The target was a putative phosphoglycerate mutase from Bacillales.

Target sequence: MQITVIRHLPTEWNKKTWLQGRQDIELSQVSEGLLKGIAVNQKVLHKLAPFDLVLASTLQRTHQTANLYGYTYELEGLLDELDFGPFEGVPKKNLIEKYGEVWFENPRELVLGESLKNLEKRIVMFLDKYQKYTNILAFGHGSWIRAMISYANYGDINQMNKIEVVNNACITLSIET

Starting antibody Fv, with each chain numbered sequentially: VH: QVQLQESGPGLVKPSETLSLTCTVSGFIVSRGPWHWVRQAPGKGLEWLGVIYRALRTVYNTPFTSRLTISVDTSKNQFSLKLSSVTAADTAVYYCARGLFGSIEHWGQGTLVTVSS VL: EIVLTQSPDFQSVTPKEKVTITCRASQSDDNYLHWYQQKPDQSPKLLIKHASKLESGIPSRFSGSGSGTDFTLTINSLEAEDAATYYCQQSLGGRTTFGQGTKLEIK

The two are predicted to dock like this:
């Protein structure tokens, strides 16, 4: 199976470095620079097409991103962002100050609004659920995408916070099933 | 479809290194994950270790000092080296492929006997 | 380290009976437990993944259940071909562990 993931475009909370999680924040206004980034990624997606399935999370910022890319999509709750719990609406630096090295080296040990073990579980369930498809496009979230890349490459999510996934990133992985 | 075939010597002397190769067809070996599992005669399954696509290896705790799993992309193979073997290492050795926590594809297994 | 303890180690069973095999994990992480069948001189065969998901091509008389630390493999109406050794397996944090096995024989 081949999976292409796009991290949703920026929100106002991204600009403020505030963690969003399950809060249903809308995209900020889309600049000309972001529209050019979408156009660059659309050329990549055109070369990868056709997609057997197009997915988005249940959160509207992924729907708005998919619409700007010109895709219809199916909803998938397994793609929902990490539930940051008490850190939702709080600057990311505050989470890093509280957990320090554990956030970077052993994030799997943490419990926020959900356990990071549950985030890993959702990723495993997602990949297993869709493994019969040849070519998937998914509109998703930063922590989810970092965790998925860590799991696919290393066998767990503990490397997720050493991986950079910017807003509007377009990442393709091939997983032989 | 993936096909896995173990190969290597069936007899290894004590204190030497057991070396096995798994030939992979139908998949690209660099995309992992790849497992080694063994089974002593009349005993249960014992997981030895795995190599992931980032070349991260995870070994079962008793084997961390003796076991090396590696990949040869040019031959589409992965391998097992187990050093300082004893009669307790006599087993059928399986190479295997598992995605998402389960192990779906197994080789036929090859018996390795450790004897002088 | 996760330890998987199966029960029973051995069971002699009559065809058409319901058979239950248990697996207890030393730690709770129930979505990574899997079940395998191994017949003499054969490689293991995946039956059930993620505690309860039946693998394609496996007869519907096989089922799995459980969560937390306690898991069960059930064979409804045992058939003679089900005489085999059964293993549970868990994979967590990139590590894999097998249970010690449960051997089923037909009376």
């Amino acid at each position: 199976m081949q999976i292409t993931v796009i991290r949703h475009l920026p929100t106002e909370w991204n600009k403020k470095t505030w963690l969003q999680g399950r809060q249903d924040i809308e995209l900020s206004q889309v600049s000309e620079g972001l529209l050019k980034g979408i156009a660059v990624n659309q050329k990549v997606l055109h070369k990868l097409a056709p997609f057997d399935l197009v997915l988005a999370s249940t959160l509207q910022r992924t729907h708005q991103t998919a619409n700007l890319y010109g895709y219809t999509y199916e909803l998938e709750g397994l793609l929902d962002e990490l539930d940051f719990g008490p850190f939702e609406g709080v600057p990311k630096k505050n989470l890093i100050e509280k957990y320090g090295e554990v956030w970077f080296e052993n994030p799997r040990e943490l419990v926020l609004g959900e356990s990071l073990k549950n985030l890993e579980k959702r990723i495993v369930m997602f990949l297993d659920k869709y493994q019969k498809y040849t070519n998937i496009l998914a509109f998703g979230h930063g922590s989810w995408i970092r965790a998925m890349i860590s799991y696919a490459n290393y066998g767990d999510i503990n490397q997720m916070n050493k991986i950079e996934v910017v807003n509007n990133a377009c990442i393709t992985l091939s997983i032989e099933t | 479809q993936v096909q896995l075939q173990e190969s290597g010597p069936g007899l290894v002397k004590p204190s030497e290194t057991l070396s096995l190769t798994c030939t992979v067809s139908g998949f690209i070996v660099s995309r992992g994950p790849w497992h080694w599992v063994r089974q002593a005669p009349g005993k249960g399954l014992e997981w030895l270790g795995v190599i992931y696509r980032a070349l991260r290896t995870v070994y079962n705790t008793p084997f961390t000092s003796r076991l090396t799993i590696s990949v040869d992309t040019s031959k589409n193979q992965f391998s097992l080296k187990l050093s300082s073997v004893t009669a307790a290492d006599t087993a059928v050795y399986y190479c295997a492929r598992g995605l998402f926590g389960s192990i779906e594809h197994w080789g036929q297994g090859t018996l390795v006997t450790v004897s002088s | 380290e996760i330890v998987l303890t199966q029960s029973p180690d051995f069971q002699s069973v009559t065809p058409k009976e319901k058979v239950t095999i248990t697996c207890r994990a030393s730690q709770s992480d129930d979505n990574y437990l899997h079940w395998y069948q191994q017949k003499p001189d054969q490689s293991p065969k995946l039956l059930i993944k993620h505690a309860s998901k039946l693998e394609s091509g496996i007869p519907s008389r096989f089922s799995g259940s459980g969560s937390g630390t306690d898991f069960t493999l059930t064979i409804n109406s045992l058939e003679a071909e089900d005489a085999a050794t059964y293993y549970c397996q868990q994979s967590l944090g990139g590590r894999t562990t097998f249970g010690q096995g449960t051997k089923l024989e037909i009376k």

All structures and binding outcomes described here were computed predictions, and none was measured.

The first variant combined heavy A54->E in CDR-H2 with light G94->A in CDR-L3, and scored far below its parent, the starting design. Heavy A54 had nestled against target N153 and Y154, with a main-chain hydrogen bond to N153, while light G94 had bonded backbone to backbone with target G155. The variant could not be placed reliably on the target. Such close approaches may leave little room for larger side chains, although neither substitution was tested alone.

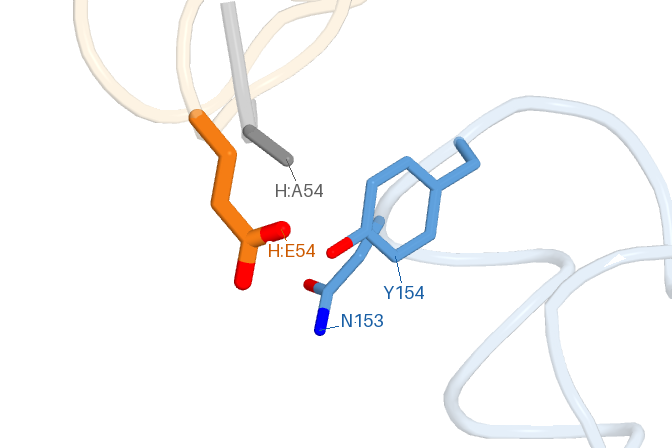
Heavy A54->E overlaid on the parent's pose near target N153 and Y154, with the old side chain gray, the new one orange and target residues blue. Throughout, dashed lines are the polar contacts of just the one model drawn; the description keeps to bonds found in a majority of the models.

Pairing heavy R53->E in CDR-H2 with heavy F100->N in CDR-H3 also put the score far below the parent's. The arginine had rested on target N153 and hydrogen-bonded to the backbone of S174, and the phenylalanine had lain across target L127, D128, Q131 and I175. No dependable binding arrangement emerged. The charge reversal, the loss of a large nonpolar ring, or both could have been responsible.

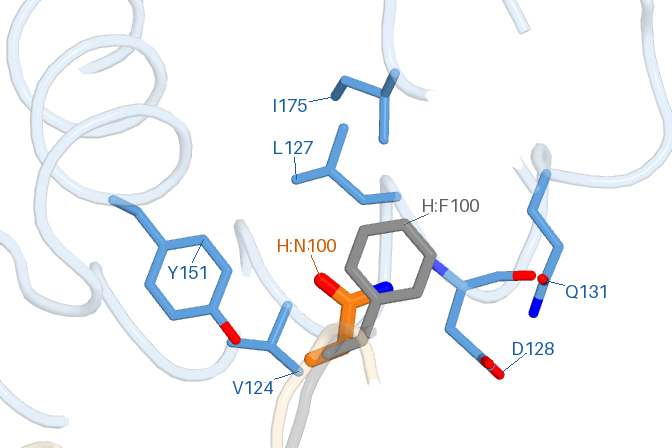
Heavy F100->N overlaid on the parent's pose, among target V124, L127, D128, Q131, Y151 and I175.

Heavy Y52->F, in CDR-H2, scored far above the parent and took its place. Both rings packed against target Y154 and G155, and the only chemical difference was the missing hydroxyl. Elsewhere, light Y32 gained contact with target M125, and light H50 formed a hydrogen bond to target D128. The hydroxyl may have been costly to bury or may have hindered the seating of the Fv, but the unchanged local contacts did not establish a cause.

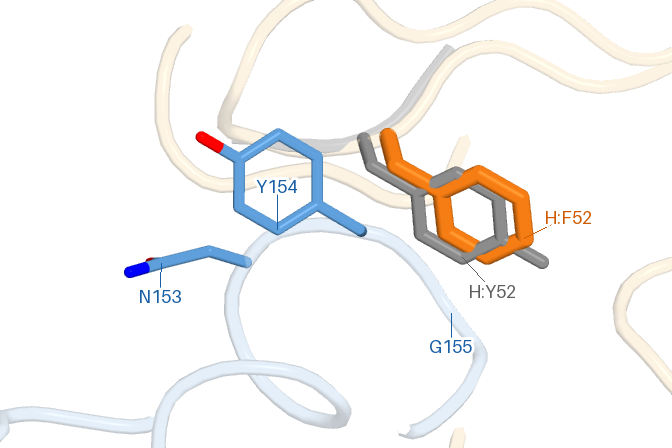
Heavy Y52->F beside target N153, Y154 and G155.

With light H50->V in CDR-L2, the score stayed about level, and the parent was kept. The histidine had pressed against target D128 and hydrogen-bonded to it, whereas valine only grazed it. Heavy F27 also lost contact with target T177. The histidine's bond thus appeared dispensable, perhaps because light K49 and K53 already offered D128 positively charged partners.

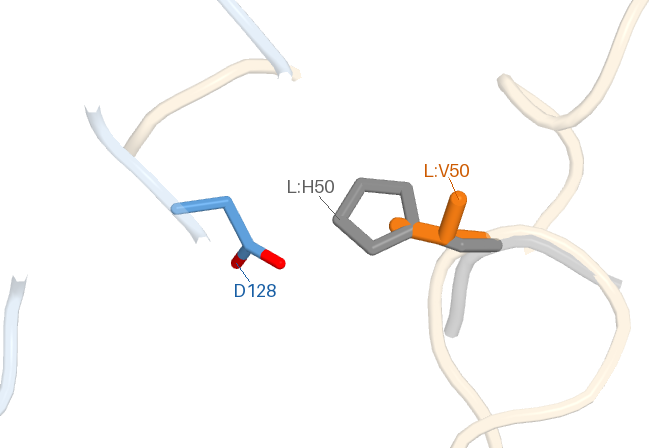
Light H50->V next to target D128.

The variant carrying light L92->D in CDR-L3 scored above the parent and was carried forward. Leucine had simply leaned on target R108, while aspartate formed a salt bridge with it. The two side chains are similar in shape, so the gain probably came from giving the arginine a complementary charge.

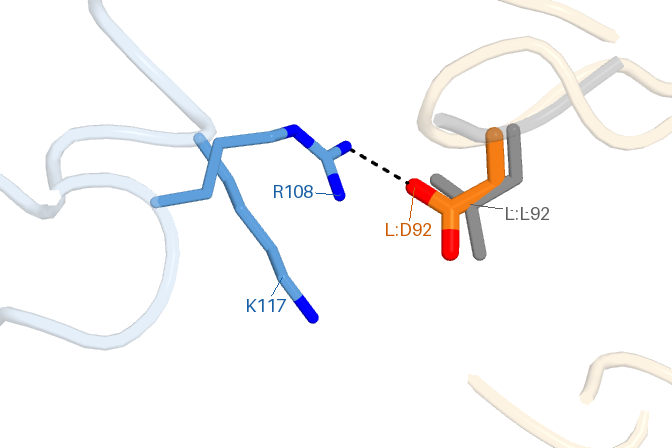
Light L92->D with target R108 and K117.

Light S28->G, in CDR-L1, scored about the same as the parent and was not retained. Neither serine nor glycine made lasting contact with the target, consistent with a position outside the binding surface.

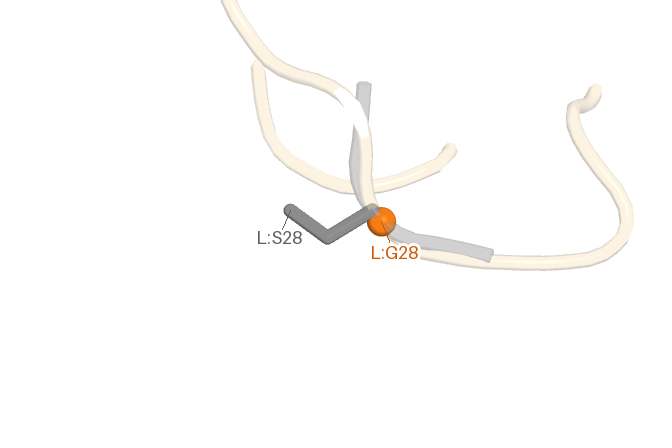
Light S28->G, with no target residue near enough to be drawn.

For light G93->S in CDR-L3, the score was again close to that of the parent, which stayed in place. Glycine had only brushed target R108, E120, G155 and D156. Serine settled against D156 and hydrogen-bonded to it. One reading is that the new bond merely repaid the cost of taking both polar groups away from water.

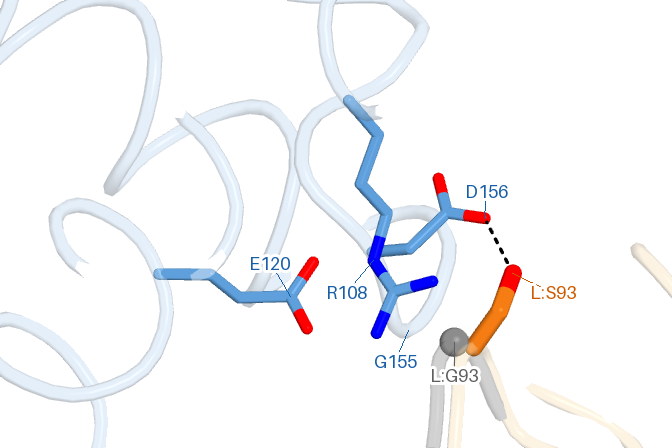
Light G93->S among target R108, E120, G155 and D156.

Heavy R31->N in CDR-H1, together with heavy F52->H, scored on a par with the parent, and neither was adopted. Asparagine preserved the arginine's contact with target E176 and made a hydrogen bond to it. Histidine lay against target Y154 and G155 as phenylalanine had. Each seemed an adequate replacement, though a gain at one position could have hidden a loss at the other.

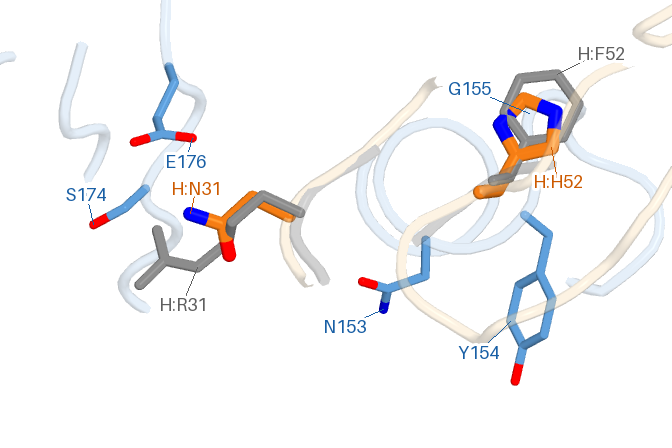
Heavy F52->H and heavy R31->N with target N153, Y154, G155, S174 and E176.

Heavy F52->L scored far below the parent. Where phenylalanine had covered target Y154 and G155, leucine yielded no convincing complex. Hydrophobicity alone was apparently insufficient. Taken together, the residues tried here suggested a preference for a flat aromatic ring, as in phenylalanine or histidine, without the projecting hydroxyl of tyrosine.

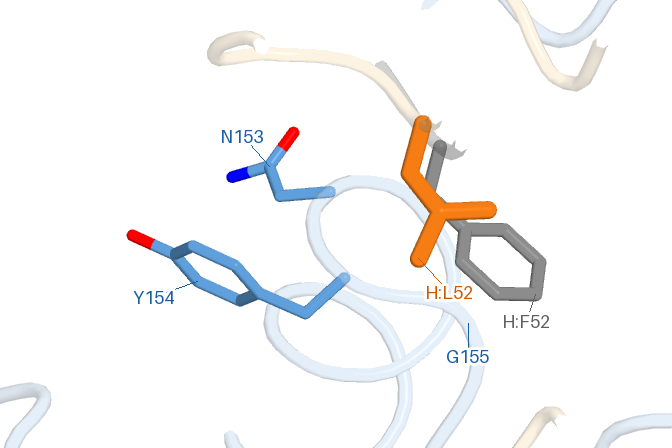
Heavy F52->L near target N153, Y154 and G155.

A variant joining heavy A54->W to light D92->T came in far below the parent, and its position on the target was uncertain. Tryptophan brought great bulk to the place where alanine had fitted against target N153 and Y154, while threonine removed the charge that had paired with target R108. Both larger residues tried at heavy 54 accompanied steep falls, which suggested crowding, but each came with a second substitution.

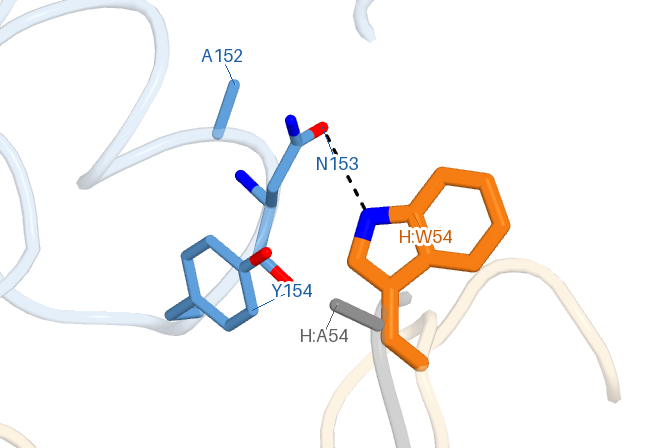
Heavy A54->W beside target A152, N153 and Y154.

Heavy G101->S in CDR-H3 and light S91->Y in CDR-L3 together scored above the parent, and this variant became the new parent. Light S91 had had no persistent partner on the target, but tyrosine reached far enough to pack against Y151 and hydrogen-bond to the backbone of G155. Heavy G101 had skimmed target Y151, and serine made only glancing contact with Y151 and V124. The backbone of heavy F100 gained a hydrogen bond to target Y151 and light Y32 gained one to target E120, while heavy L99 lost contact with target I175. The contacts were suggestive of a role for the added ring, but the gain could be assigned only to the pair.

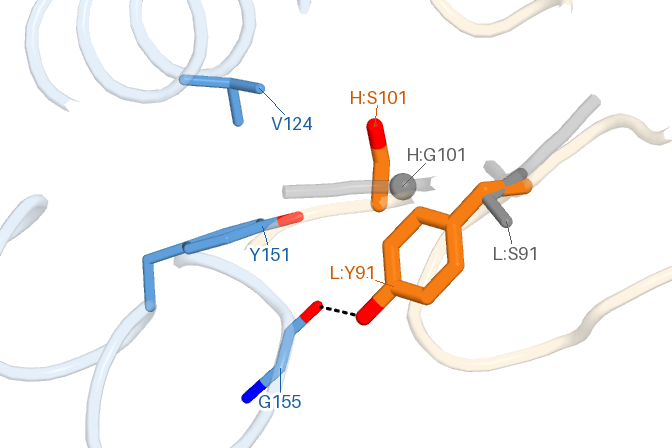
Light S91->Y and heavy G101->S with target V124, Y151 and G155.

When heavy I28->T in CDR-H1 was combined with light Y91->N, the score fell below the parent's. The backbone hydrogen bond from heavy I28 to target E176 gave way to a faint touch, and the shorter asparagine kept neither of the tyrosine's contacts with target Y151 and G155. The backbone bond to Y151 shifted from heavy F100 to heavy S101, and F100 gained contact with target T177. These adjustments apparently failed to offset the losses at one or both substituted sites.

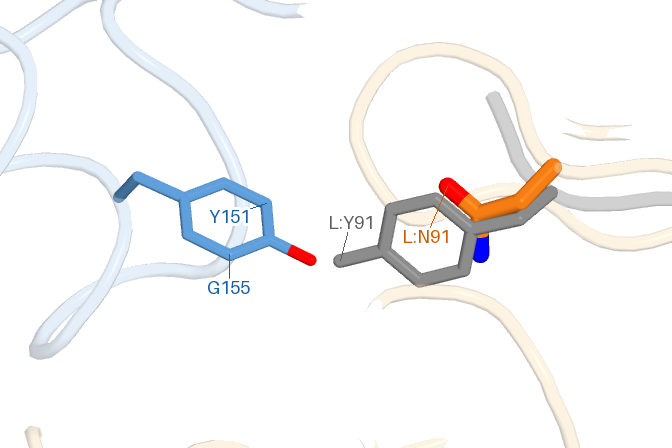
Light Y91->N near target Y151 and G155.

The pairing of heavy R31->K with heavy F100->D scored far below the parent. Lysine kept the salt bridge to target E176 and added a hydrogen bond to S174. Aspartate, however, gave up the ring's packing against target L127, D128, Q131 and I175, and put a negative charge near that of D128. Heavy I28 lost its backbone bond to target E176, light Y91 ceased packing against target Y151, and the backbone bond to Y151 again passed to heavy S101. A new salt bridge joined light D29 to target K121. Lost packing and repulsion at heavy 100 offered the likeliest explanation, although that substitution was not isolated.

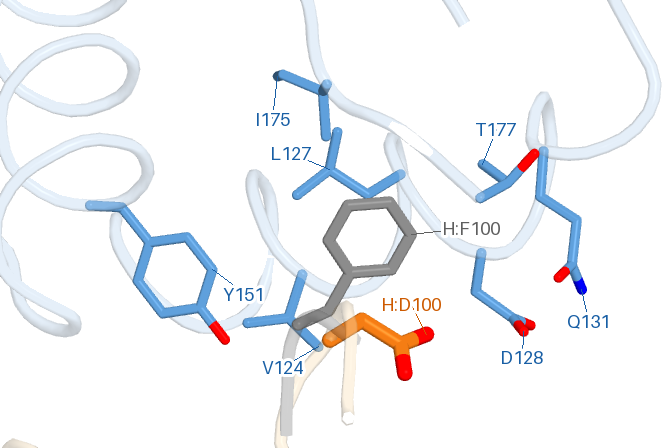
Heavy F100->D among target V124, L127, D128, Q131, Y151, I175 and T177.

Heavy R56->I, in CDR-H2, sent the score far below the parent's. Arginine had lain along target Y154, hydrogen-bonded to its backbone and formed a salt bridge with target D156. With isoleucine, no trustworthy placement was found. A short, branched hydrocarbon can supply neither polar interaction, which probably explained the fall.

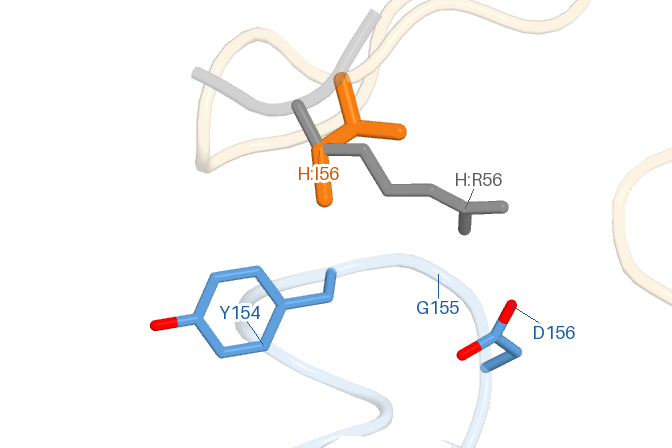
Heavy R56->I beside target Y154, G155 and D156.

The best design overall carried heavy Y52->F and G101->S with light S91->Y and L92->D. It scored far above the starting design, and its interface was predicted with confidence.

Final sequence: VH: QVQLQESGPGLVKPSETLSLTCTVSGFIVSRGPWHWVRQAPGKGLEWLGVIFRALRTVYNTPFTSRLTISVDTSKNQFSLKLSSVTAADTAVYYCARGLFSSIEHWGQGTLVTVSS VL: EIVLTQSPDFQSVTPKEKVTITCRASQSDDNYLHWYQQKPDQSPKLLIKHASKLESGIPSRFSGSGSGTDFTLTINSLEAEDAATYYCQQYDGGRTTFGQGTKLEIK

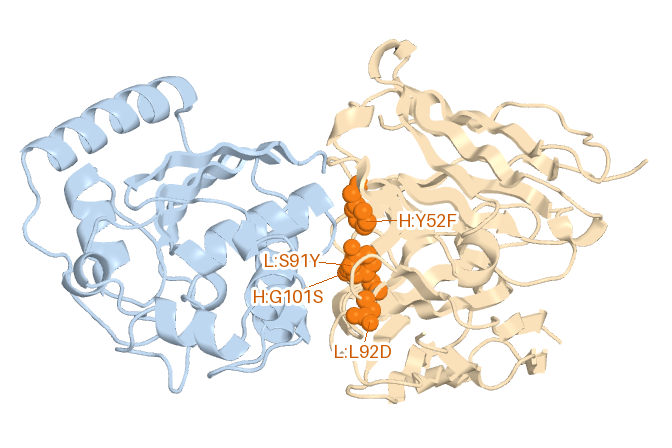
The whole final complex, with the target pale blue, the binder pale orange and the side chains that differ from the start shown as orange spheres.

The predictions favored a binder that fitted closely around target Y151 through D156. The clearest evidence, from single substitutions, supported phenylalanine at heavy 52 against Y154 and G155, arginine at heavy 56 facing D156, and aspartate at light 92 opposite target R108. Paired substitutions suggested, less firmly, a large nonpolar ring at heavy 100 over the target patch around L127 and I175, tyrosine at light 91 alongside serine at heavy 101, arginine at heavy 53, and small residues at heavy 54 and light 94, where the backbones met. Light 28, 50 and 93 tolerated the changes tried, as heavy 31 appeared to, and an extra hydrogen bond did not by itself ensure better predicted binding. The choices to avoid were leucine or tyrosine at heavy 52, isoleucine at heavy 56 and, probably, bulk at the backbone contacts or a small polar or acidic residue at heavy 100.